The site on NrdH-redoxin from Planococcaceae posed a mixed chemical problem. It consisted mostly of loops rich in small and polar residues, whose exposed backbone called for hydrogen-bond partners, interspersed with aromatic, aliphatic and charged side chains. A nanobody (VHH) was varied against this surface, with each mutant made from, and compared with, the best design so far. All structures and all changes in binding came from computation, not from measurement.

Target sequence: MKLDITIYSTSNCGYCELMKSFLQDQNLPYKEVHIGNDPDVAQFLMQKTGRLGAPQTSINGEWVLGYDPNTASRIINRFKRFS

Starting nanobody: EVQLVESGGGLVQPGGSLRLSCAASGFTSSDKFEIGWVRRAPGKGEELVAYLLESFRLTDYADSVKGRFTISADISKNTAYLQMNSLRVEDTAVYYCAKVKDVFNYKFDHWGQGTLVTVSS

Here is the predicted structure of the unmutated complex.
Amino acid sequence: MKLDITIYSTSNCGYCELMKSFLQDQNLPYKEVHIGNDPDVAQFLMQKTGRLGAPQTSINGEWVLGYDPNTASRIINRFKRFS
Amino acid sequence: EVQLVESGGGLVQPGGSLRLSCAASGFTSSDKFEIGWVRRAPGKGEELVAYLLESFRLTDYADSVKGRFTISADISKNTAYLQMNSLRVEDTAVYYCAKVKDVFNYKFDHWGQGTLVTVSS
Repeated sequence: MKLDITIYSTSNCGYCELMKSFLQDQNLPYKEVHIGNDPDVAQFLMQKTGRLGAPQTSINGEWVLGYDPNTASRIINRFKRFS
Repeated sequence: EVQLVESGGGLVQPGGSLRLSCAASGFTSSDKFEIGWVRRAPGKGEELVAYLLESFRLTDYADSVKGRFTISADISKNTAYLQMNSLRVEDTAVYYCAKVKDVFNYKFDHWGQGTLVTVSS
């Protein structure tokens, strides 16, 4: 199954860099959306996760709040079982 | 018994940089390392400029400082940092570190003494 991974990040975010490094080490392509000062992105995140701040990562529509490689790995592995 | 001690304030020219430190002590095993930086300019209210939440491994910034300020922590030293780059006159304030009590309502239960940052030519 194809993984559709999007990381929502902000500038000057150490946890964001750790999460991106985790995805890169797994050879997993991802899109990066910069939250910046965009209220539409902030509102979207609030609707999806109930949380502002970064990083927040969507993996095929399932969300990882913050830098949490263990949760990300569990989600990724679940989708790989169906490929 | 929670104590927070800020340091690193001073006088700097516009465009300059400063690094603030917040040394924490007295946290219990039930406390999370969750620290905010709050600033107060003379005659103005408080502004939460940045926070770092250990329980979520997540950071956020006020729009006024995004891209210029960086919050970080060294958990082994119980210390939070605020790297302030591209400083502007409007960044002049007393900067406090504060322990987060309620991240959803931005409530704090312990405060440092504050450190003065003056940005002036």

Residues were numbered sequentially along each chain, not by an antibody scheme. In the starting model, the nanobody's CDR2 formed the core of the interface. Its Arg57 and Thr59 made backbone-to-backbone hydrogen bonds with target Tyr67 and Ala54, respectively, and joined binder Leu52 around target Tyr15. Framework residues between Tyr61 and Thr70 met the target loops at Thr10 to Asn12 and Gly36 to Asn37, while Phe104 of CDR3 rested on target Arg51.

Phe56→Trp + Arg57→Asp was predicted to diminish binding. In CDR2, Phe56 had lain against target Arg51 and Leu65, and Arg57 against target Tyr15 and Tyr67. The mutant could not be placed reliably, so either the larger ring or the short, acidic replacement for arginine may have been responsible.

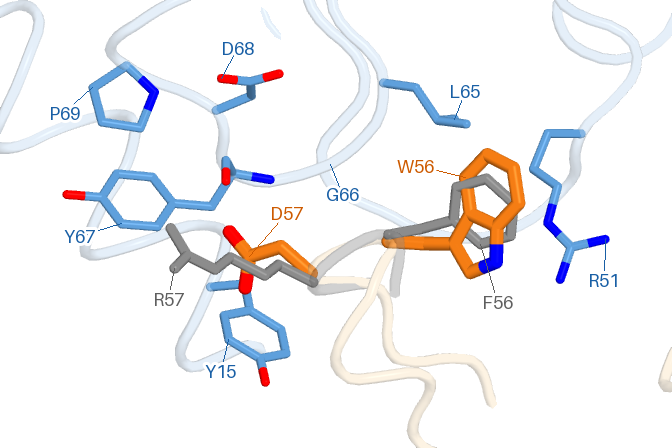
Phe56→Trp + Arg57→Asp overlaid on the earlier pose near target Tyr15, Arg51, Leu65 and Tyr67, with old side chains gray, new ones orange and target residues blue. Only one of the repeated predictions is pictured each time, with dashes for its possible hydrogen bonds; only those that persist from model to model count as bonds in the text.

Leu52→Val + Leu58→Asp was also expected to diminish binding. Binder Leu52 had touched target Tyr15, and binder Leu58 had covered target Gly53 and Ala54. No dependable pose emerged. Valine has less reach than leucine, and a carboxylate would plausibly be costly to bury against such small, uncharged residues.

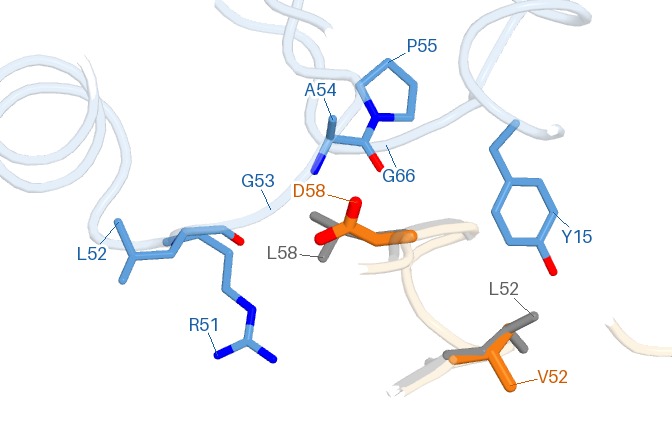
Leu52→Val + Leu58→Asp overlaid on the earlier pose near target Tyr15, Gly53 and Ala54.

Thr59→Val + Phe104→Tyr was predicted to boost binding greatly. Val59, with a methyl in place of a hydroxyl, kept the backbone bond to target Ala54 and the contact with Tyr15, and added packing against Cys13. Binder Tyr104 reached beyond target Arg51 to Met46 and Leu52, forming a hydrogen bond to that leucine's backbone. Binder Phe56 also gained a backbone bond with target Tyr67. Either mutation could have contributed, and both were carried forward.

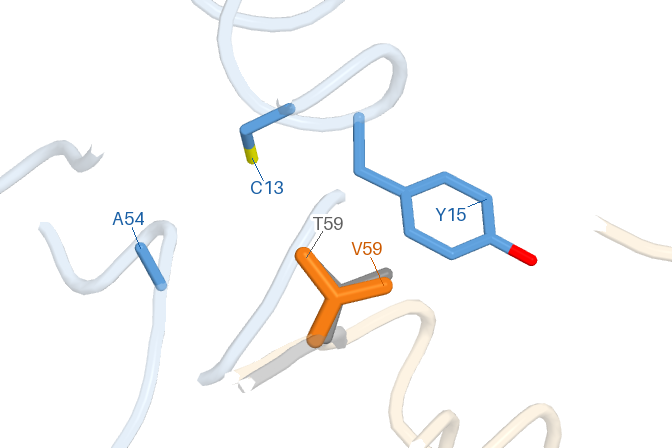
Thr59→Val beside target Cys13, Tyr15 and Ala54.

Against this new best design so far, Tyr51→Thr + Arg57→Trp sharply diminished predicted binding. Tyr51 of CDR2 had only grazed target Leu52 and Gly53, whereas Arg57 had engaged both target tyrosines. The pose became uncertain, perhaps because a rigid indole could not follow the path of the flexible arginine.

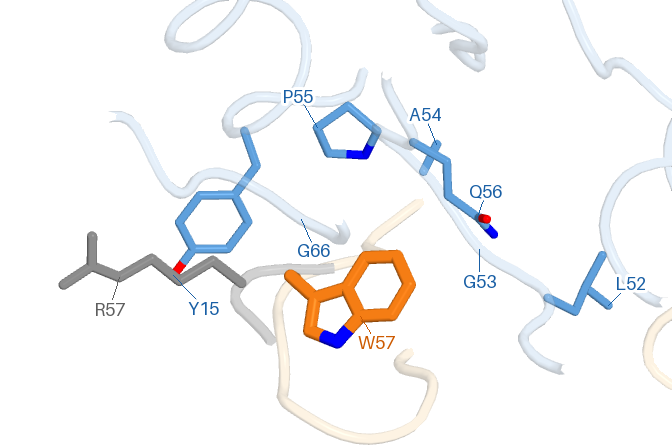
Arg57→Trp with target Tyr15, Ala54, Pro55 and Gly66.

Leu52→Lys + Leu58→Ile was computed to diminish binding greatly. These CDR2 leucines had supplied nonpolar contact with target Tyr15, Gly53 and Ala54, and no trustworthy arrangement was found without them. The new charge or the branch next to the backbone could each have disturbed the fit.

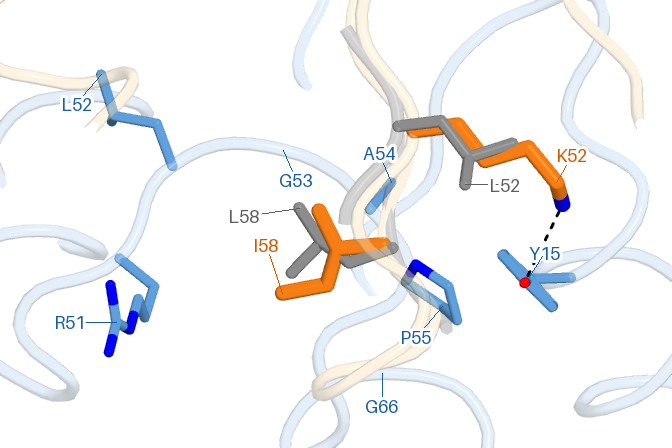
Leu52→Lys + Leu58→Ile with target Tyr15, Gly53 and Ala54.

With Tyr51→Arg + Phe56→Pro, predicted binding was again much diminished. Binder Tyr51 had been peripheral, but Phe56 had both packed against target Arg51 and Leu65 and bonded to the backbone of Tyr67. Proline lacks an amide hydrogen and constrains the chain, which may explain why the complex was left unresolved.

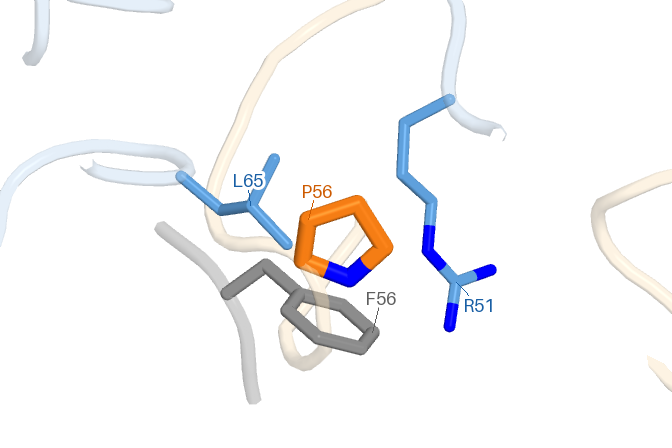
Phe56→Pro overlaid on the earlier pose near target Arg51 and Leu65.

Val59→Phe + Tyr104→Gln was predicted to diminish binding by a wide margin. Binder Val59 had fitted against target Cys13 and Tyr15, and Tyr104 had spanned target Met46, Arg51 and Leu52. The new contacts could not be established, although crowding by a phenyl ring at position 59 was one possible cause.

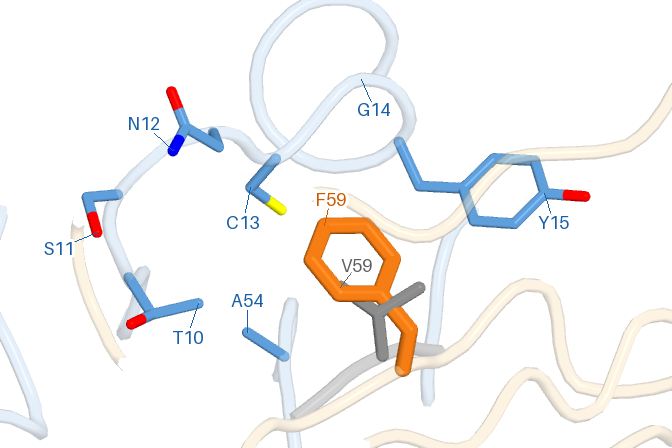
Val59→Phe with target Asn12, Cys13, Tyr15 and Ala54.

Arg57→Tyr + Leu58→Phe strongly diminished modelled binding. The original pair had run across target Tyr15, Tyr67, Gly53 and Ala54, and the mutant had no well-defined placement. Adjacent aromatic rings may have been too bulky where the two backbones approached each other.

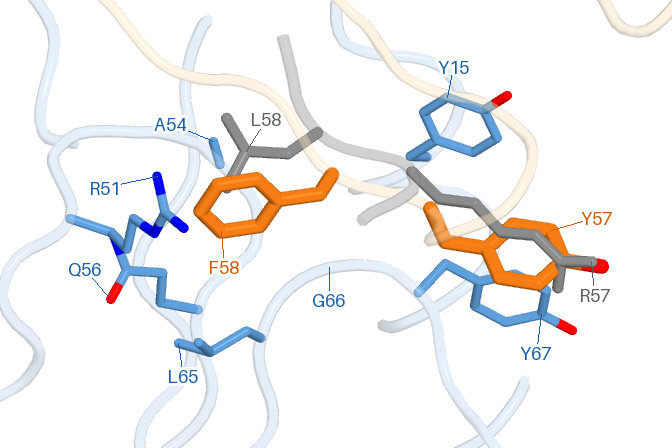
Arg57→Tyr + Leu58→Phe with target Tyr15, Arg51, Ala54 and Tyr67.

For Arg57→Trp + Tyr104→Asn, the prediction was greatly diminished binding. The mutations removed the side chains that had met the target tyrosines and the patch around target Met46, and left no reliable pose. Tryptophan at position 57 had now appeared in two large losses, though never on its own.

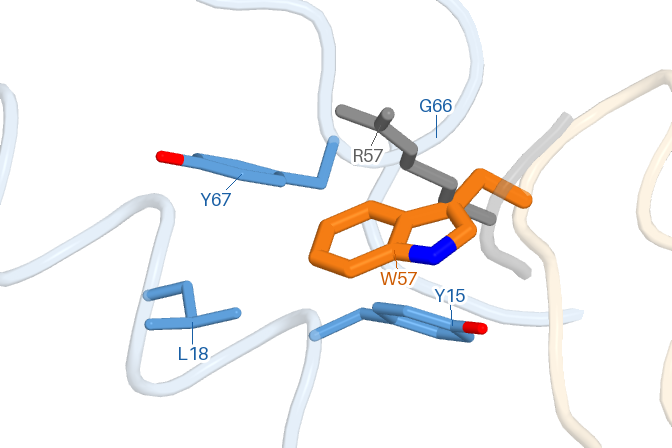
Arg57→Trp overlaid on the earlier pose near target Tyr15, Leu18 and Tyr67.

Glu54→Arg + Phe56→Val was expected to diminish binding severely. Glu54 of CDR2 had only brushed target Tyr15, while Phe56 had reached target Arg51 and Leu65. Because the mutant's position was uncertain, the effect of reversing a charge could not be separated from that of losing the ring.

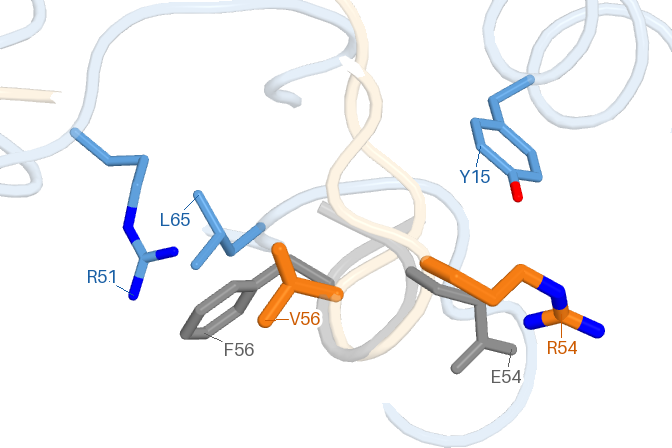
Glu54→Arg + Phe56→Val with target Tyr15, Arg51 and Leu65.

Arg57→Gly + Tyr104→Phe likewise diminished computed binding greatly. Glycine removed the side chain that had lain against target Tyr15 and Tyr67, and phenylalanine lacked the hydroxyl that had presumably bonded to the backbone of target Leu52. The model did not settle on a credible complex.

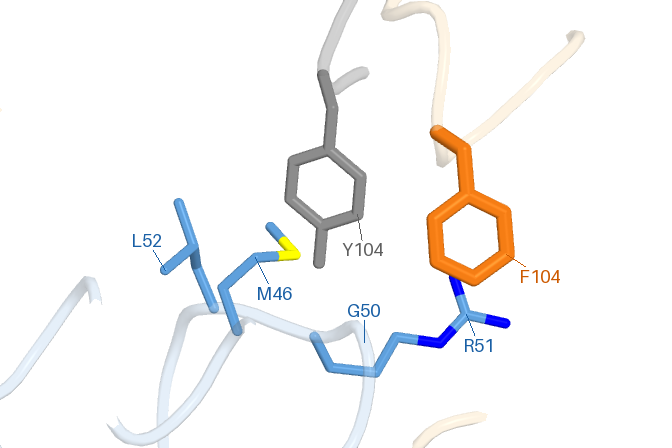
Tyr104→Phe overlaid on the earlier pose near target Met46, Gly50, Arg51 and Leu52.

Arg57→Gly + Val59→Thr was predicted to diminish binding. The backbone bonds to target Tyr67 and Ala54 survived, and binder Leu58 gained contact with target Gly66, but the mutated residues no longer packed against target Cys13, Tyr15 or Tyr67. Backbone pairing thus appeared to benefit from side-chain packing around it. The loss was smaller than in the preceding Gly57 mutant, suggesting that the Tyr104 hydroxyl helped in this background.

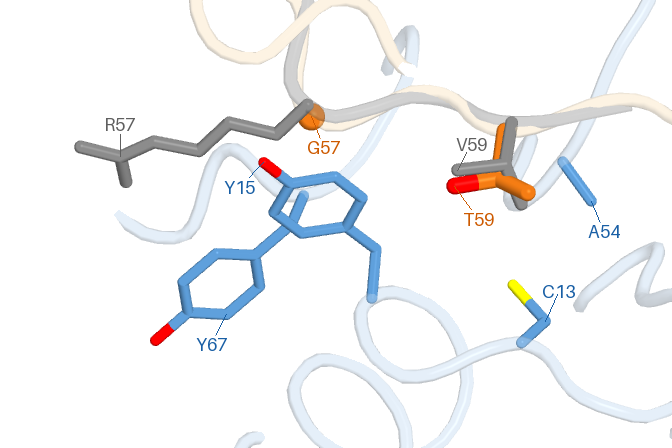
Arg57→Gly + Val59→Thr with target Cys13, Tyr15, Ala54 and Tyr67.

After Leu52→Gly + Glu54→Tyr, expected binding was heavily diminished. Binder Leu52 had leaned on target Tyr15, with Glu54 at the fringe of the same residue. No secure pose was obtained, but glycine may have both uncovered that tyrosine and loosened CDR2.

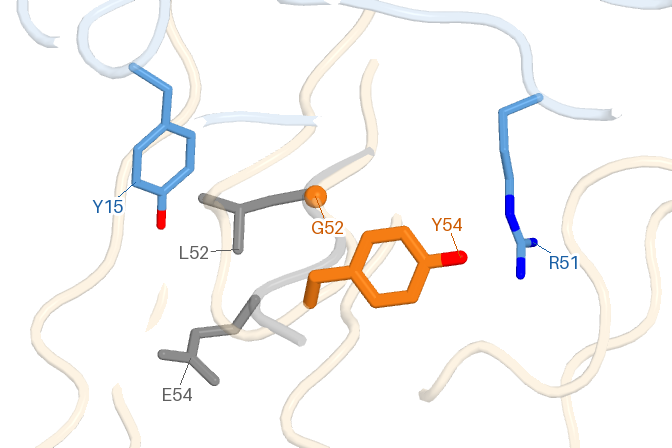
Leu52→Gly + Glu54→Tyr overlaid on the earlier pose near target Tyr15 and Arg51.

Leu52→Val + Phe56→Gln was computed to diminish binding. The shorter Val52 scarcely reached target Tyr15. Gln56 formed a hydrogen bond to target Arg51 but gave up the phenylalanine's packing against Arg51 and Leu65 and its backbone bond with Tyr67. The new polar contact apparently did not repay these losses.

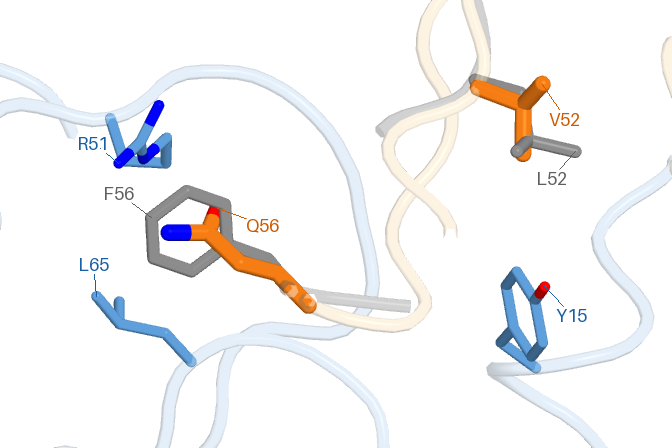
Leu52→Val + Phe56→Gln with target Tyr15, Arg51 and Leu65.

Leu52→Phe + Arg57→Lys was predicted to diminish binding greatly. Phe52 still met target Tyr15, and Lys57 retained the arginine's packing and backbone bond, yet binder Val59 lost its contact with Tyr15. That hinted at a shift around the tyrosine, but the contacts did not explain the size of the effect.

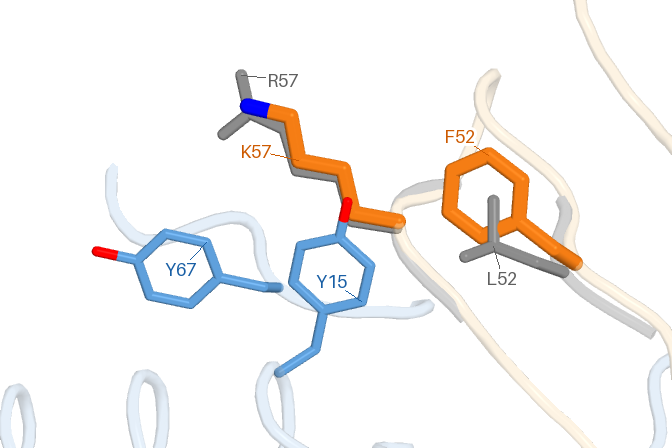
Leu52→Phe + Arg57→Lys with target Tyr15 and Tyr67.

Tyr104→Asp + Tyr106→Gln was predicted to boost binding. Asp104 exchanged the tyrosine's packing and hydrogen bond for a salt bridge with target Arg51. Binder Leu58 gained contact with target Arg51 and Gly66, while Phe56 lost its contact with that arginine. Position 106 of CDR3 made no persistent target contact before or after. Charge pairing was the likeliest explanation, although an indirect effect of Gln106 could not be excluded. Both mutations were carried forward.

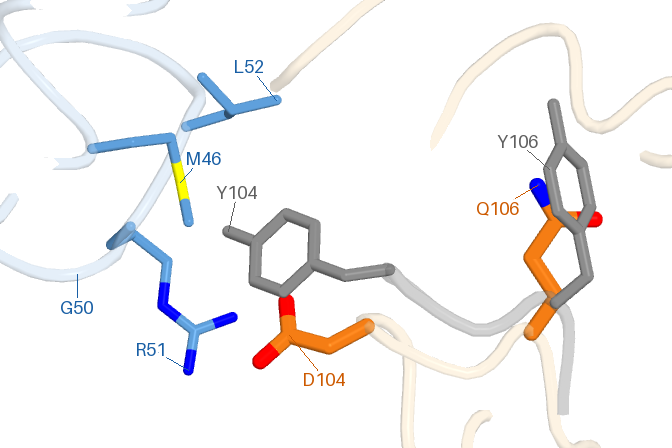
Tyr104→Asp + Tyr106→Gln with target Met46, Gly50, Arg51 and Leu52.

Relative to that design, Phe56→Thr + Asp104→Thr diminished predicted binding. Thr56 only skimmed target Leu65 to Tyr67 and lacked the phenylalanine's backbone bond. Thr104 lost the salt bridge and made only faint contact with target Gly50, and binder Leu58 no longer packed against target Arg51. A new hydrogen bond from binder Tyr51 to the backbone of target Leu52 was evidently insufficient compensation.

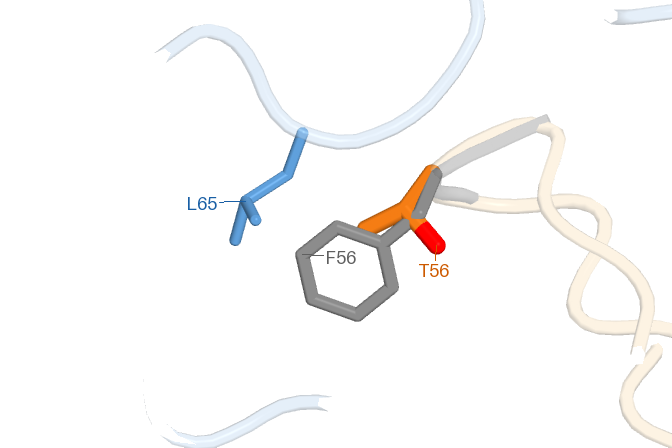
Phe56→Thr beside target Leu65.

Tyr51→Val + Arg57→Tyr was expected to diminish binding greatly. Binder Tyr51 had made marginal contact with target Leu52, and Arg57 had still engaged target Tyr15 and Tyr67. The mutant could not be positioned with confidence, as had happened with every other mutant bearing an aromatic residue at position 57.

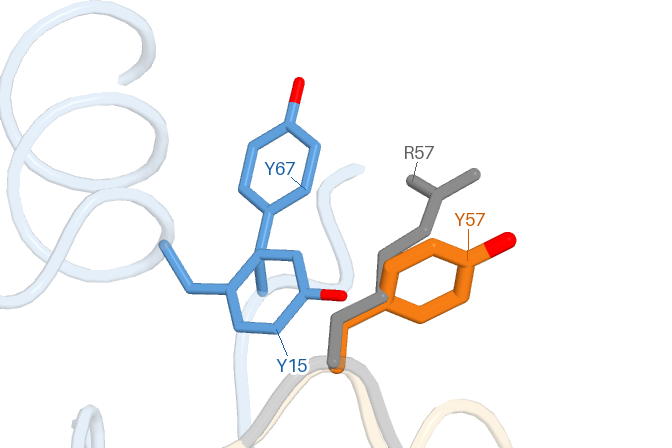
Arg57→Tyr with target Tyr15 and Tyr67.

The best design overall differed from the start by Thr59→Val + Phe104→Asp + Tyr106→Gln. Together these mutations were predicted to boost binding greatly, and the interface was modelled with moderate confidence.

Final nanobody: EVQLVESGGGLVQPGGSLRLSCAASGFTSSDKFEIGWVRRAPGKGEELVAYLLESFRLVDYADSVKGRFTISADISKNTAYLQMNSLRVEDTAVYYCAKVKDVDNQKFDHWGQGTLVTVSS

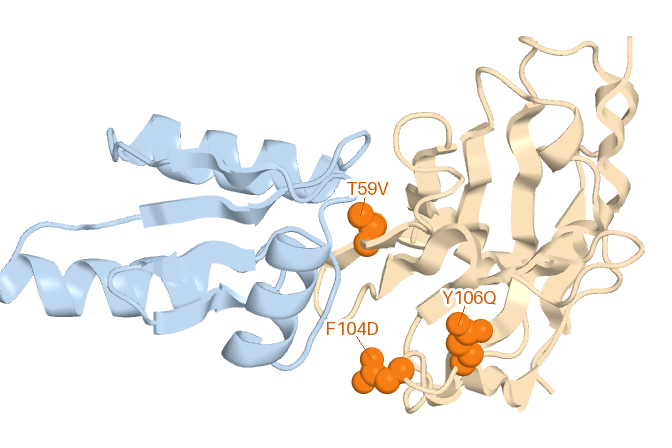
The final complex, with the target pale blue, the binder pale orange and the side chains that differ from the start as orange spheres.

The predictions favored a binder whose CDR2 paired with the target backbone, through positions 56 and 57 at target Tyr67 and position 59 at target Ala54. Around those bonds they favored Leu52, Arg57 and a compact, nonpolar Val59 against target Tyr15, an aromatic Phe56 against target Leu65, and an aliphatic Leu58 over target Gly53 and Ala54. At CDR3 position 104, the preferred designs offered a specific polar partner, either tyrosine for the backbone of target Leu52 or, better still alongside Gln106, aspartate for target Arg51. Framework Tyr61, Asp63, Lys66, Gly67, Phe69 and Thr70 supplied the contacts around target Asn12 and Gly36, but were never varied.

Because mutations came in pairs, these preferences for individual positions remained inferences. The predictions disfavored designs that shortened or charged the CDR2 leucines, removed the ring at position 56, or placed aromatic bulk at positions 52, 57, 58 or 59. They also disfavored every mutant that replaced Arg57, even with lysine. What they favored was close, moderately sized packing around an intact backbone pairing, with a complementary charge facing target Arg51.